Researcher: The target is a helix-turn-helix type 11 domain-containing protein from Oscillibacter.

Target sequence: MRKNQLLAYLKGACSGRRYTVKGAELEQVLHLSGTDLRKLVNRLRQDGVPVCSSRDGYFYARTAGEVYTTILQLQAMVRGLEAAIHGLESALEQFGEPCGASDETRQSGPGGEEGGG

Starting minibinder: SKDEVFAYAAKLFKEEREKREAAGKPLSPEQLRRVRKYLFLFLNGDALIIKAKELSDGEREFFRNVLAGVMAKFPSPEYDKNLKIYDEKLKQ

The predicted pose of the binder on its target:
């Protein structure tokens, strides 16, 4: 709905960490749900807009260091999700599922004589 | 369009902030946050929920300077109506 309004608000009025805006304020002034706000922030980041996060909300970056900090935060979240996925894959063993089920190609190689030609 | 109004308002907000900083009369971060919220609530049609009497003289001046610029570029009967509501709240 309001990606361009969110961008203009952040870039014009929330530039730098000292002008951080709480998510609840963005929801109120832009008439967004929290879910829609998070989706729009993600879309802005995918477009290359330097939207940073802190515990106090969002701001438009003034420095590369602020962007790097947000990148590291996002990378940590990705690593956490990967760890959770790995844990669930291991938990499948409790139900008789073979470890390494993701290795689907282990059967395809040695038995075949393919027409090369 | 409302996207153009928001973009212009944000530009004028930044310019007014920078002007006050250069003049040695900056608003505090808390004051700027309050004016920011009320300005964009006003522009999004929510003038009735603005608590105008809570604004200091500096915040009111900031608000009116930015709003005047926005209304000059984007005149609207709705903004005129909302400004009357805001002014009535200041009298209460």
């Amino acid at each position: 709905m309001r990606k361009n309004q969110l961008l203009a608000y952040l870039k014009g009025a929330c530039s730098g960490r000292r002008y951080t805006v709480k998510g609840a304020e963005l929801e109120q002034v832009l008439h967004l749900s929290g879910t829609d706000l998070r989706k729009l922030v993600n879309r802005l980041r995918q477009d290359g807009v330097p939207v940073c996060s802190s515990r106090d909300g969002y701001f438009y970056a003034r420095t590369a260091g602020e962007v790097y900090t947000t990148i590291l935060q996002l990378q940590a979240m990705v690593r956490g999700l990967e760890a959770a996925i790995h844990g669930l894959e291991s938990a499948l063993e409790q139900f008789g599922e073979p470890c390494g089920a993701s290795d689907e190609t282990r059967q395809s190689g040695p038995g075949g004589e393919e027409g090369g030609g | 369009s409302k996207d153009e109004v928001f973009a212009y308002a944000a530009k004028l907000f930044k310019e007014e902030r920078e002007k006050r900083e250069a003049a040695g009369k900056p608003l505090s971060p808390e004051q700027l946050r309050r004016v920011r919220k009320y300005l964009f609530l006003f522009l999004n049609g929510d003038a009735l929920i603005i608590k105008a009497k809570e604004l200091s003289d500096g915040e009111r001046e900031f608000f009116r300077n930015v709003l005047a610029g926005v209304m000059a570029k984007f005149p609207s009967p709705e903004y005129d109506k909302n400004l009357k509501i805001y002014d009535e709240k200041l009298k209460q």

How does the binder sit?

Modeller: All structures and binding effects here are computed predictions, not laboratory measurements. On the binder's first helix, D3, F6, A10, F13 and R17 meet the target's N4, Q5, L30, G12, A13 and Y19. On its second, R36 reaches target Y9, E25 and the loop between them, while F40 and L41 rest on target Y9, Q28 and V29.

Researcher: Would R17M with K37E count as affinity maturation?

Modeller: No, predicted affinity erodes against the starting design. Binder R17 lies against target Y19, while K37, on the second helix, packs against target E25 and hydrogen bonds to Q28. The variant has no reliable pose. A glutamate beside E25 could be repelled, but either swap may be responsible.

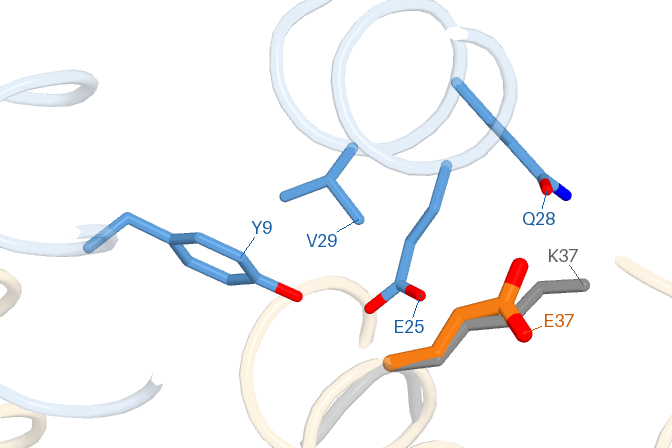
K37E is shown near target Y9, E25, Q28 and V29, with the old side chain gray, the new one orange and target residues blue. Dashes in these pictures mark polar contacts in a single prediction; some don't hold up in repeat predictions, and the text doesn't count them.

Researcher: Does R17K alone improve complementarity at the interface?

Modeller: No, modelled binding worsens. Lysine keeps the positive charge but lacks the flat guanidinium group with which arginine can lie against a ring like target Y19. With no dependable placement for the variant, I can't say whether that is the cause.

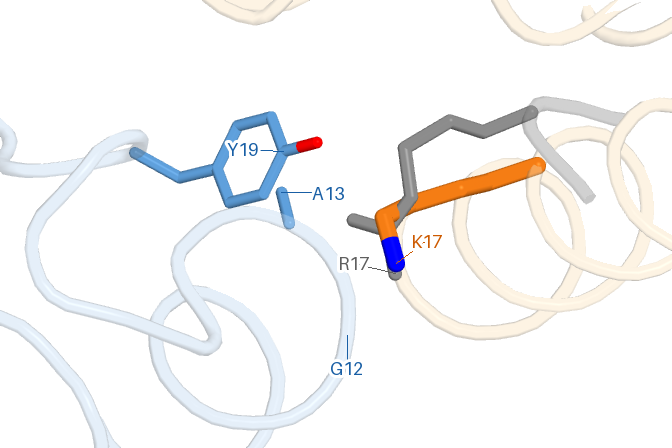
R17K is shown with target G12, A13 and Y19.

Researcher: Is K37L with I49L expected to keep, gain or lose binding?

Modeller: It is expected to lose binding. Leucine at binder position 37 cannot make lysine's hydrogen bond to target Q28, a residue that I49, in a binder loop, only grazes. Losing that bond may matter, though the swaps aren't separated and the new contacts are uncertain.

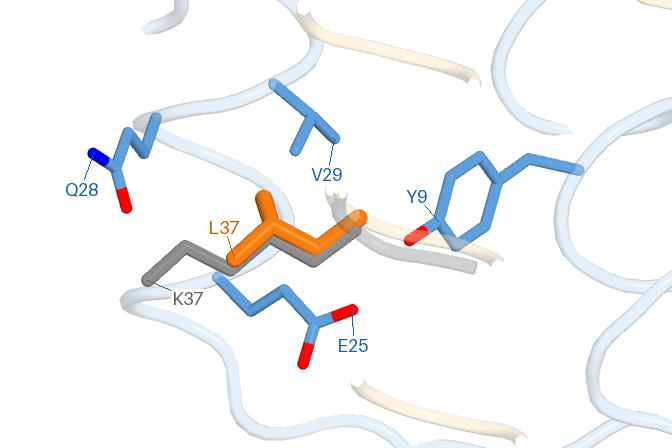
K37L is laid onto the earlier pose beside target Y9, E25, Q28 and V29.

Researcher: Would leaving F13E with R33E off the panel mean missing a better binder?

Modeller: No, predicted binding declines. Binder F13 covers target A13, and R33, on the second helix, brushes target E25. The variant has no settled pose, but plausibly neither a small nonpolar patch nor an acidic neighbour welcomes glutamate.

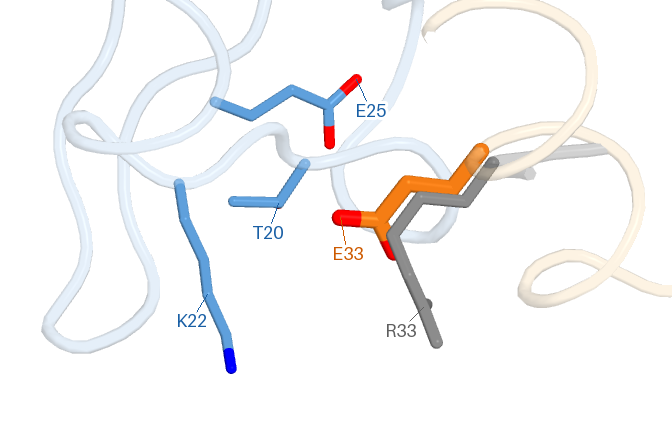
R33E is overlaid on the earlier pose with target T20, K22 and E25.

Researcher: Would F13L with R33L strengthen the grip?

Modeller: No, computed binding stays roughly where it is. Binder L13 loses phenylalanine's steady contact with target A13, while L33 settles against target Y19 and binder D3 adds packing on target Q5. The gains may offset the loss.

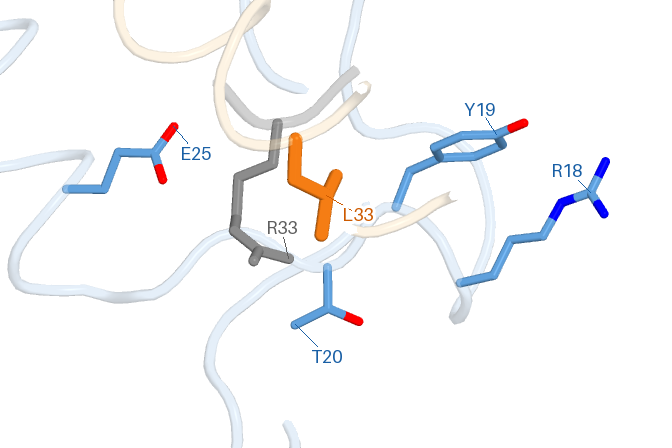
R33L appears with target R18, Y19, T20 and E25.

Researcher: Suppose R17K and E21A are both present. Is this a poorer binder?

Modeller: Yes, it is predicted to be poorer. Both positions lie on the binder's first helix near target Y19, which R17 rests on and E21 scarcely reaches. No trustworthy pose emerges. R17K also loses ground alone, so E21A need not be to blame.

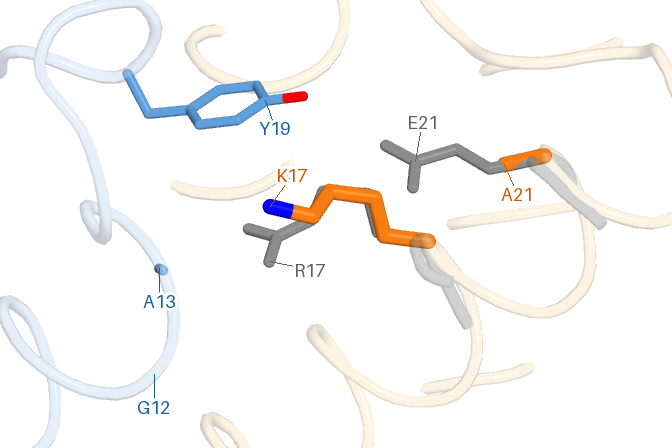
R17K and E21A are laid onto the earlier pose near target G12, A13 and Y19.

Researcher: Would A10N mature affinity?

Modeller: No, it erodes predicted affinity. The methyl of binder A10 sits against target G12, where the absence of a side chain lets the helices approach closely. The variant's contacts are unresolved, but I infer that a larger, polar group fits poorly there.

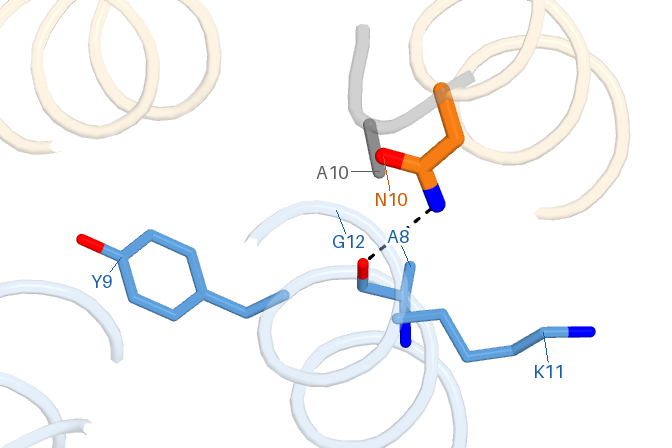
A10N is shown with target A8, Y9, K11 and G12.

Researcher: Does A10W with I49T make the surfaces fit better?

Modeller: No, modelled binding worsens. Tryptophan brings a bulky ring where alanine meets target G12, and threonine replaces a marginal contact with target Q28. Crowding at binder position 10 would agree with the A10N trial, though there is no reliable structure to confirm it.

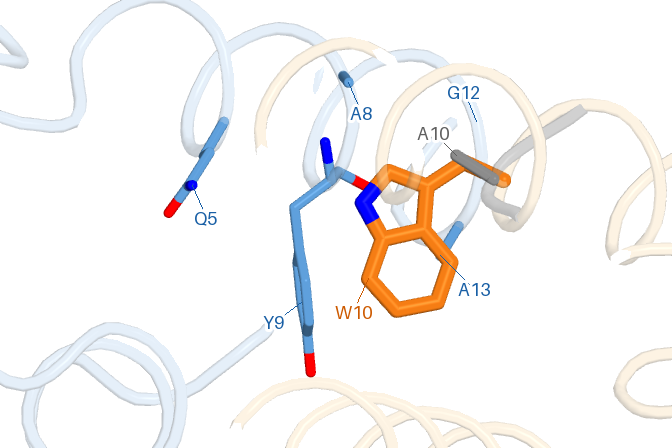
A10W is overlaid on the earlier pose with target Q5, A8, Y9, G12 and A13.

Researcher: Should I expect D3P with R17G to keep, gain or lose binding?

Modeller: It is predicted to keep it. Binder P3 gives up aspartate's hydrogen bond to target Q5 but packs against N4 and Q5. Binder G17 lets go of target Y19, while binder A10 and F40 pick up target A13, and binder K14 nears the like-charged target R62. The contact from position 17 seems dispensable in this combination.

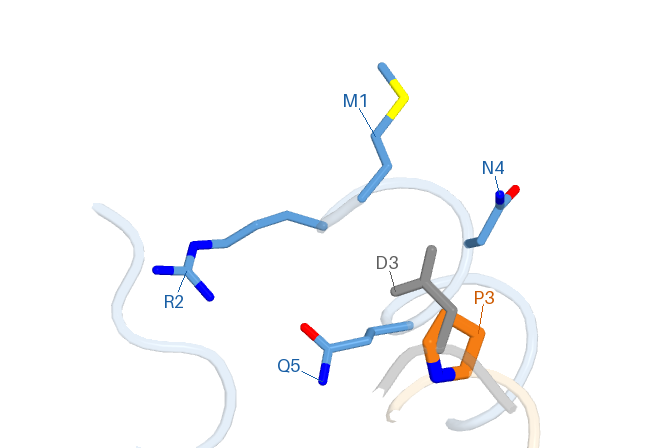
D3P appears with target M1, R2, N4 and Q5.

Researcher: If I skip R17K with N44M, do I miss a better binder?

Modeller: No, computed binding declines. Binder N44, on the second helix, hydrogen bonds to the backbone of target V29, which methionine's side chain cannot do in the same way. The variant can't be placed with confidence, however, and R17K could account for the decline by itself.

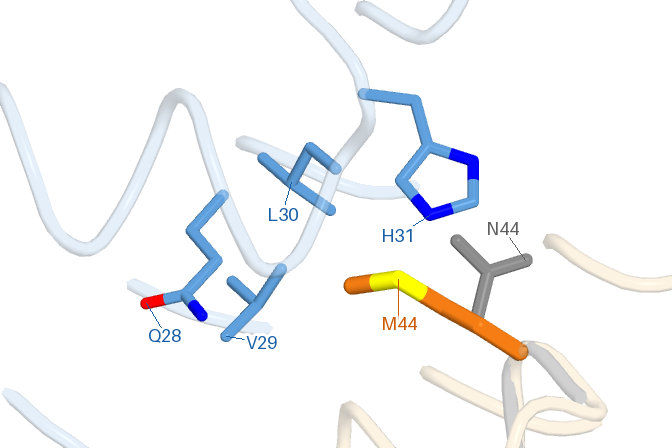
N44M is laid onto the earlier pose beside target Q28, V29, L30 and H31.

Researcher: Would A7F with I49N tighten the binder's hold?

Modeller: No, predicted binding stays about level. On the binder's first helix, A7 hardly reaches target A8, whereas F7 lies against both L7 and A8 of the target. Binder N49 loses the faint contact with target Q28. The extra nonpolar packing brings no net benefit in this pair.

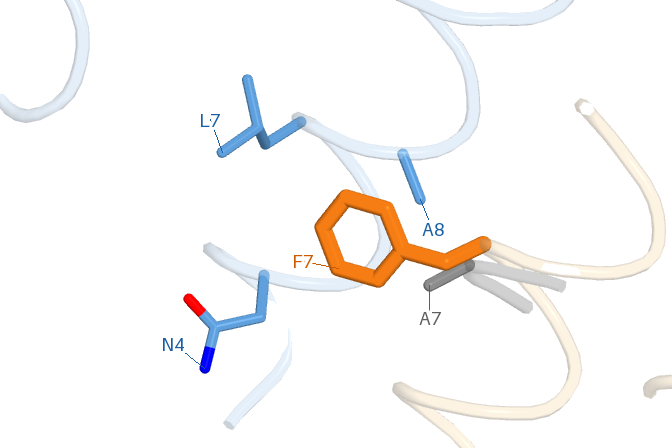
A7F is shown with target N4, L7 and A8.

Researcher: With A10Q and F13Y in place, would the binder be poorer?

Modeller: Yes, poorer in the prediction. Glutamine enlarges the binder residue facing target G12, and tyrosine adds a hydroxyl to the ring over target A13. The new contacts are unclear, but every larger residue tried at position 10 accompanies a loss, suggesting limited room.

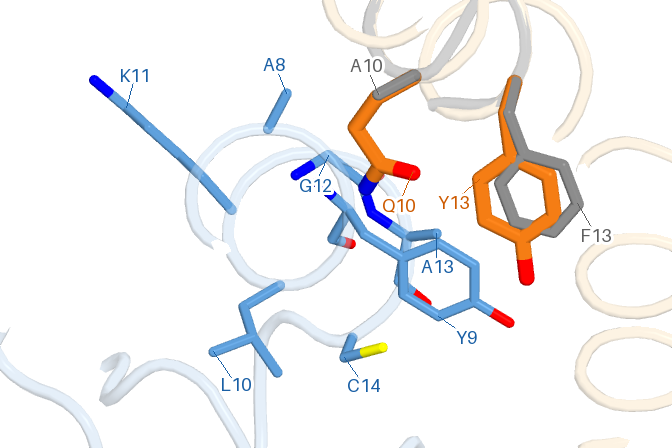
A10Q and F13Y are overlaid on the earlier pose along target A8 through C14.

Researcher: Is F40I an affinity-maturing swap?

Modeller: No, modelled affinity falls. Binder F40 lies against target Y9, and the variant finds no convincing pose. Isoleucine is also hydrophobic, so I infer that the ring's flat shape or reach matters here.

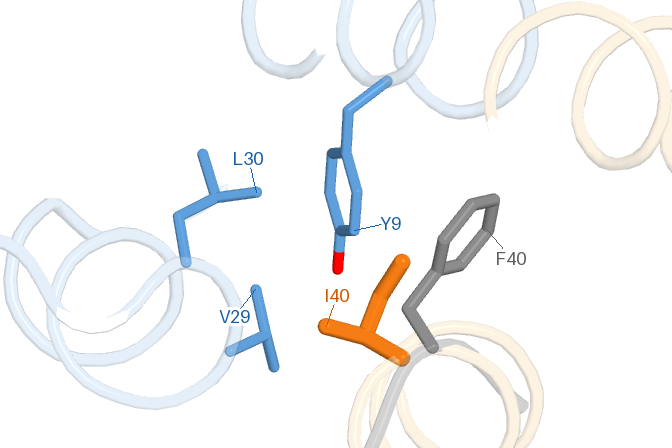
F40I is laid onto the earlier pose near target Y9, V29 and L30.

Researcher: Does R36W with N44H improve complementarity?

Modeller: No, predicted binding is essentially unchanged, although the pose shifts. Binder R36 forms a salt bridge with target E25 and hydrogen bonds to Y9 and the backbone of A13 and Y19. W36 instead packs against target Y9, G12 and A13 and bonds to Y9's backbone. Binder position 44 trades its bond with target V29 for one with Q5.

Binder F6, A10 and R17 lose contacts, while binder P29 gains target Y19 and binder R33 gains target C14 and V21. These exchanges seem to balance, and the starting design remains the best design so far.

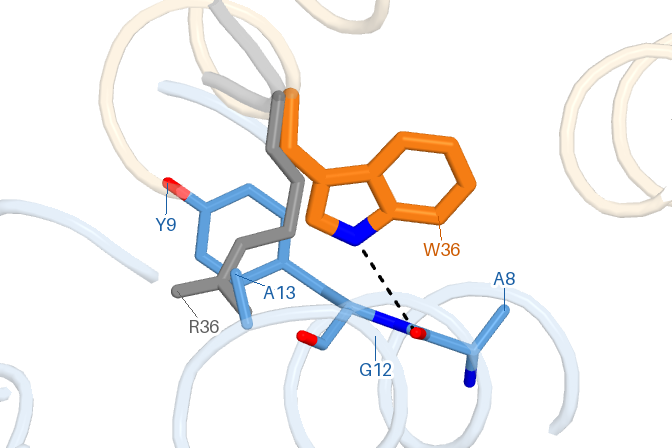
R36W appears with target A8, Y9, G12 and A13, the old binder laid onto the new pose.

Researcher: Is I49K likely to keep, gain or lose binding?

Modeller: It is predicted to gain, and becomes the best design so far. Isoleucine and lysine alike only graze target Q28 from the binder's loop, so the contacts don't explain the improvement. I49K is carried forward.

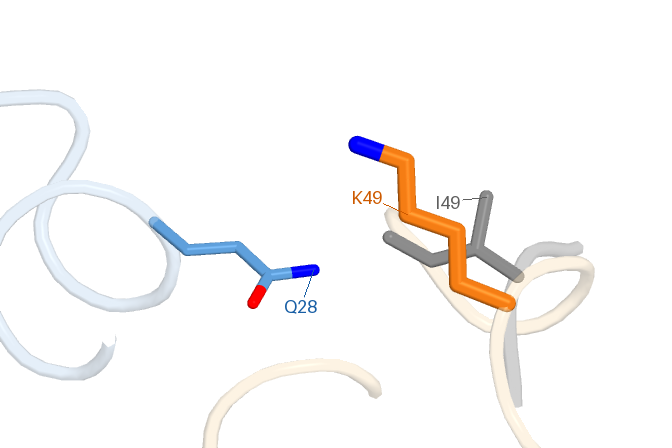
I49K is shown with target Q28.

Researcher: On that design, would passing over K14I with D46E mean missing a better binder?

Modeller: No, expected binding declines. Binder K14, on the first helix, skims target G12, and D46, in the binder's loop, hydrogen bonds to target H31. Glutamate's extra length might misplace that bond, but the pose is uncertain and K14I could contribute too.

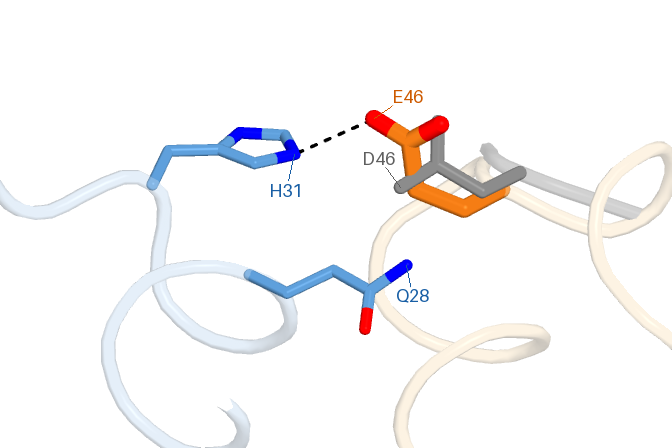
D46E appears with target Q28 and H31.

Researcher: Would R36A with N44Q strengthen the grip?

Modeller: Yes, predicted binding is far stronger, and both swaps join I49K in the best design so far. Binder A36 keeps only the packing against target Y9, giving up arginine's salt bridge to E25 and its backbone bonds to A13, Y19 and T20. Binder R33 leaves the backbone of target R18 and now hydrogen bonds to Y9 and the backbone of A13 and Y19. Binder Q44 retains asparagine's contacts with target V29 and H31.

Alanine may make room for R33 to take over the site, though the longer amide at 44 could share the credit.

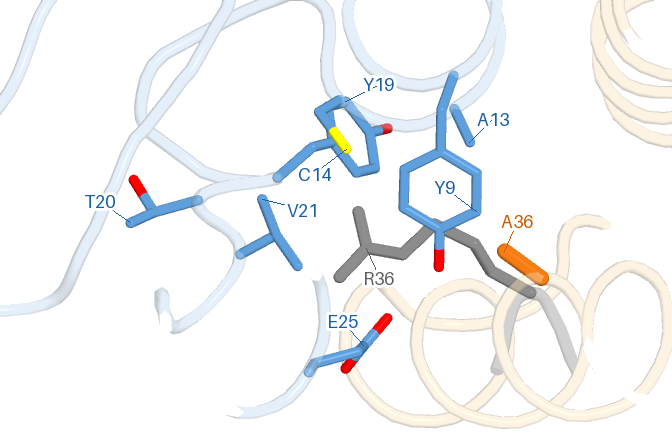
R36A is shown with target Y9, A13, C14, Y19, T20, V21 and E25.

Researcher: Suppose R17K and P29V are added. Does the binder become poorer?

Modeller: No, it is predicted to be better, and both swaps are kept. Binder R17 sits near the like-charged target R62, whereas K17 packs against target Y19. On the binder's second helix, P29 touches target Y19, and valine extends that contact to R18. Binder R33 loses its bond to target Y9. Since R17K hurts the starting design, its acceptance here may depend on valine or on the swaps already carried.

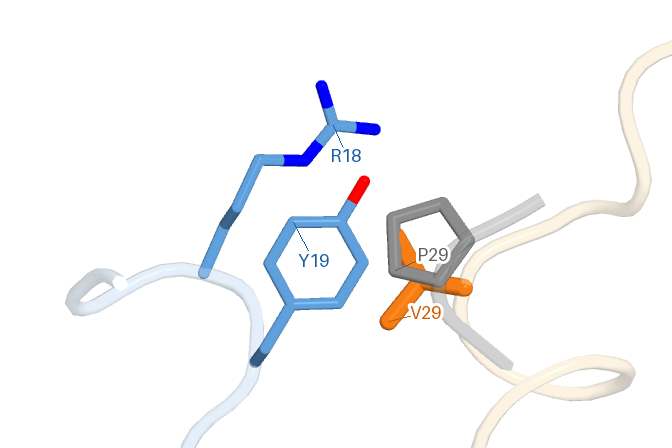
P29V appears with target R18 and Y19.

Researcher: Which design is best overall?

Modeller: The one carrying R17K, P29V, R36A, N44Q and I49K. It is predicted to bind far better than the start, with a confidently modelled interface.

Final sequence: SKDEVFAYAAKLFKEEKEKREAAGKPLSVEQLRRVAKYLFLFLQGDALKIKAKELSDGEREFFRNVLAGVMAKFPSPEYDKNLKIYDEKLKQ

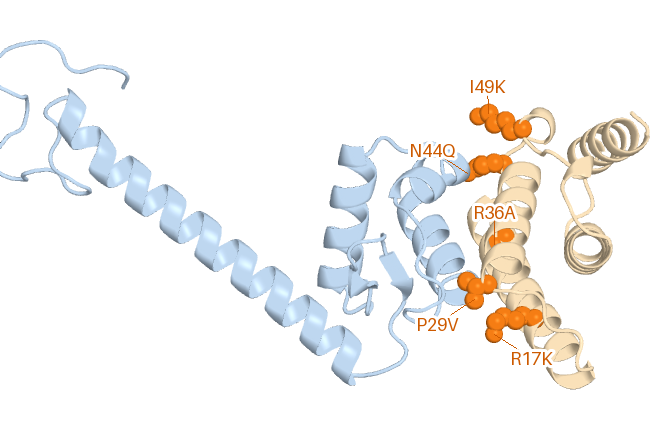
The final complex shows the target in pale blue, the binder in pale orange and the changed side chains as orange spheres.

Researcher: What does this target want from a binder?

Modeller: The predictions favor a second helix that presents aromatic F40 and small A36 to target Y9, with hydrophobic L41 against target Q28 and V29. Polar binder residues surround that core: R33 reaches target E25 and nearby backbone, K37 bonds to target Q28, the Q44 amide to target V29's backbone, and D46 to target H31. Binder K17, V29 and L32 offer aliphatic surface to target Y19. The first helix supplies D3 for hydrogen bonds, F6 and F13 for nonpolar packing, and a small A10. Lysine is favored at binder position 49, for no evident structural reason.

The predictions disfavor enlarging binder A10 or trading the F40 ring for isoleucine. Less certainly, because those swaps come in pairs, they also disfavor replacing binder K37 or placing glutamate at 13, 33 or 46.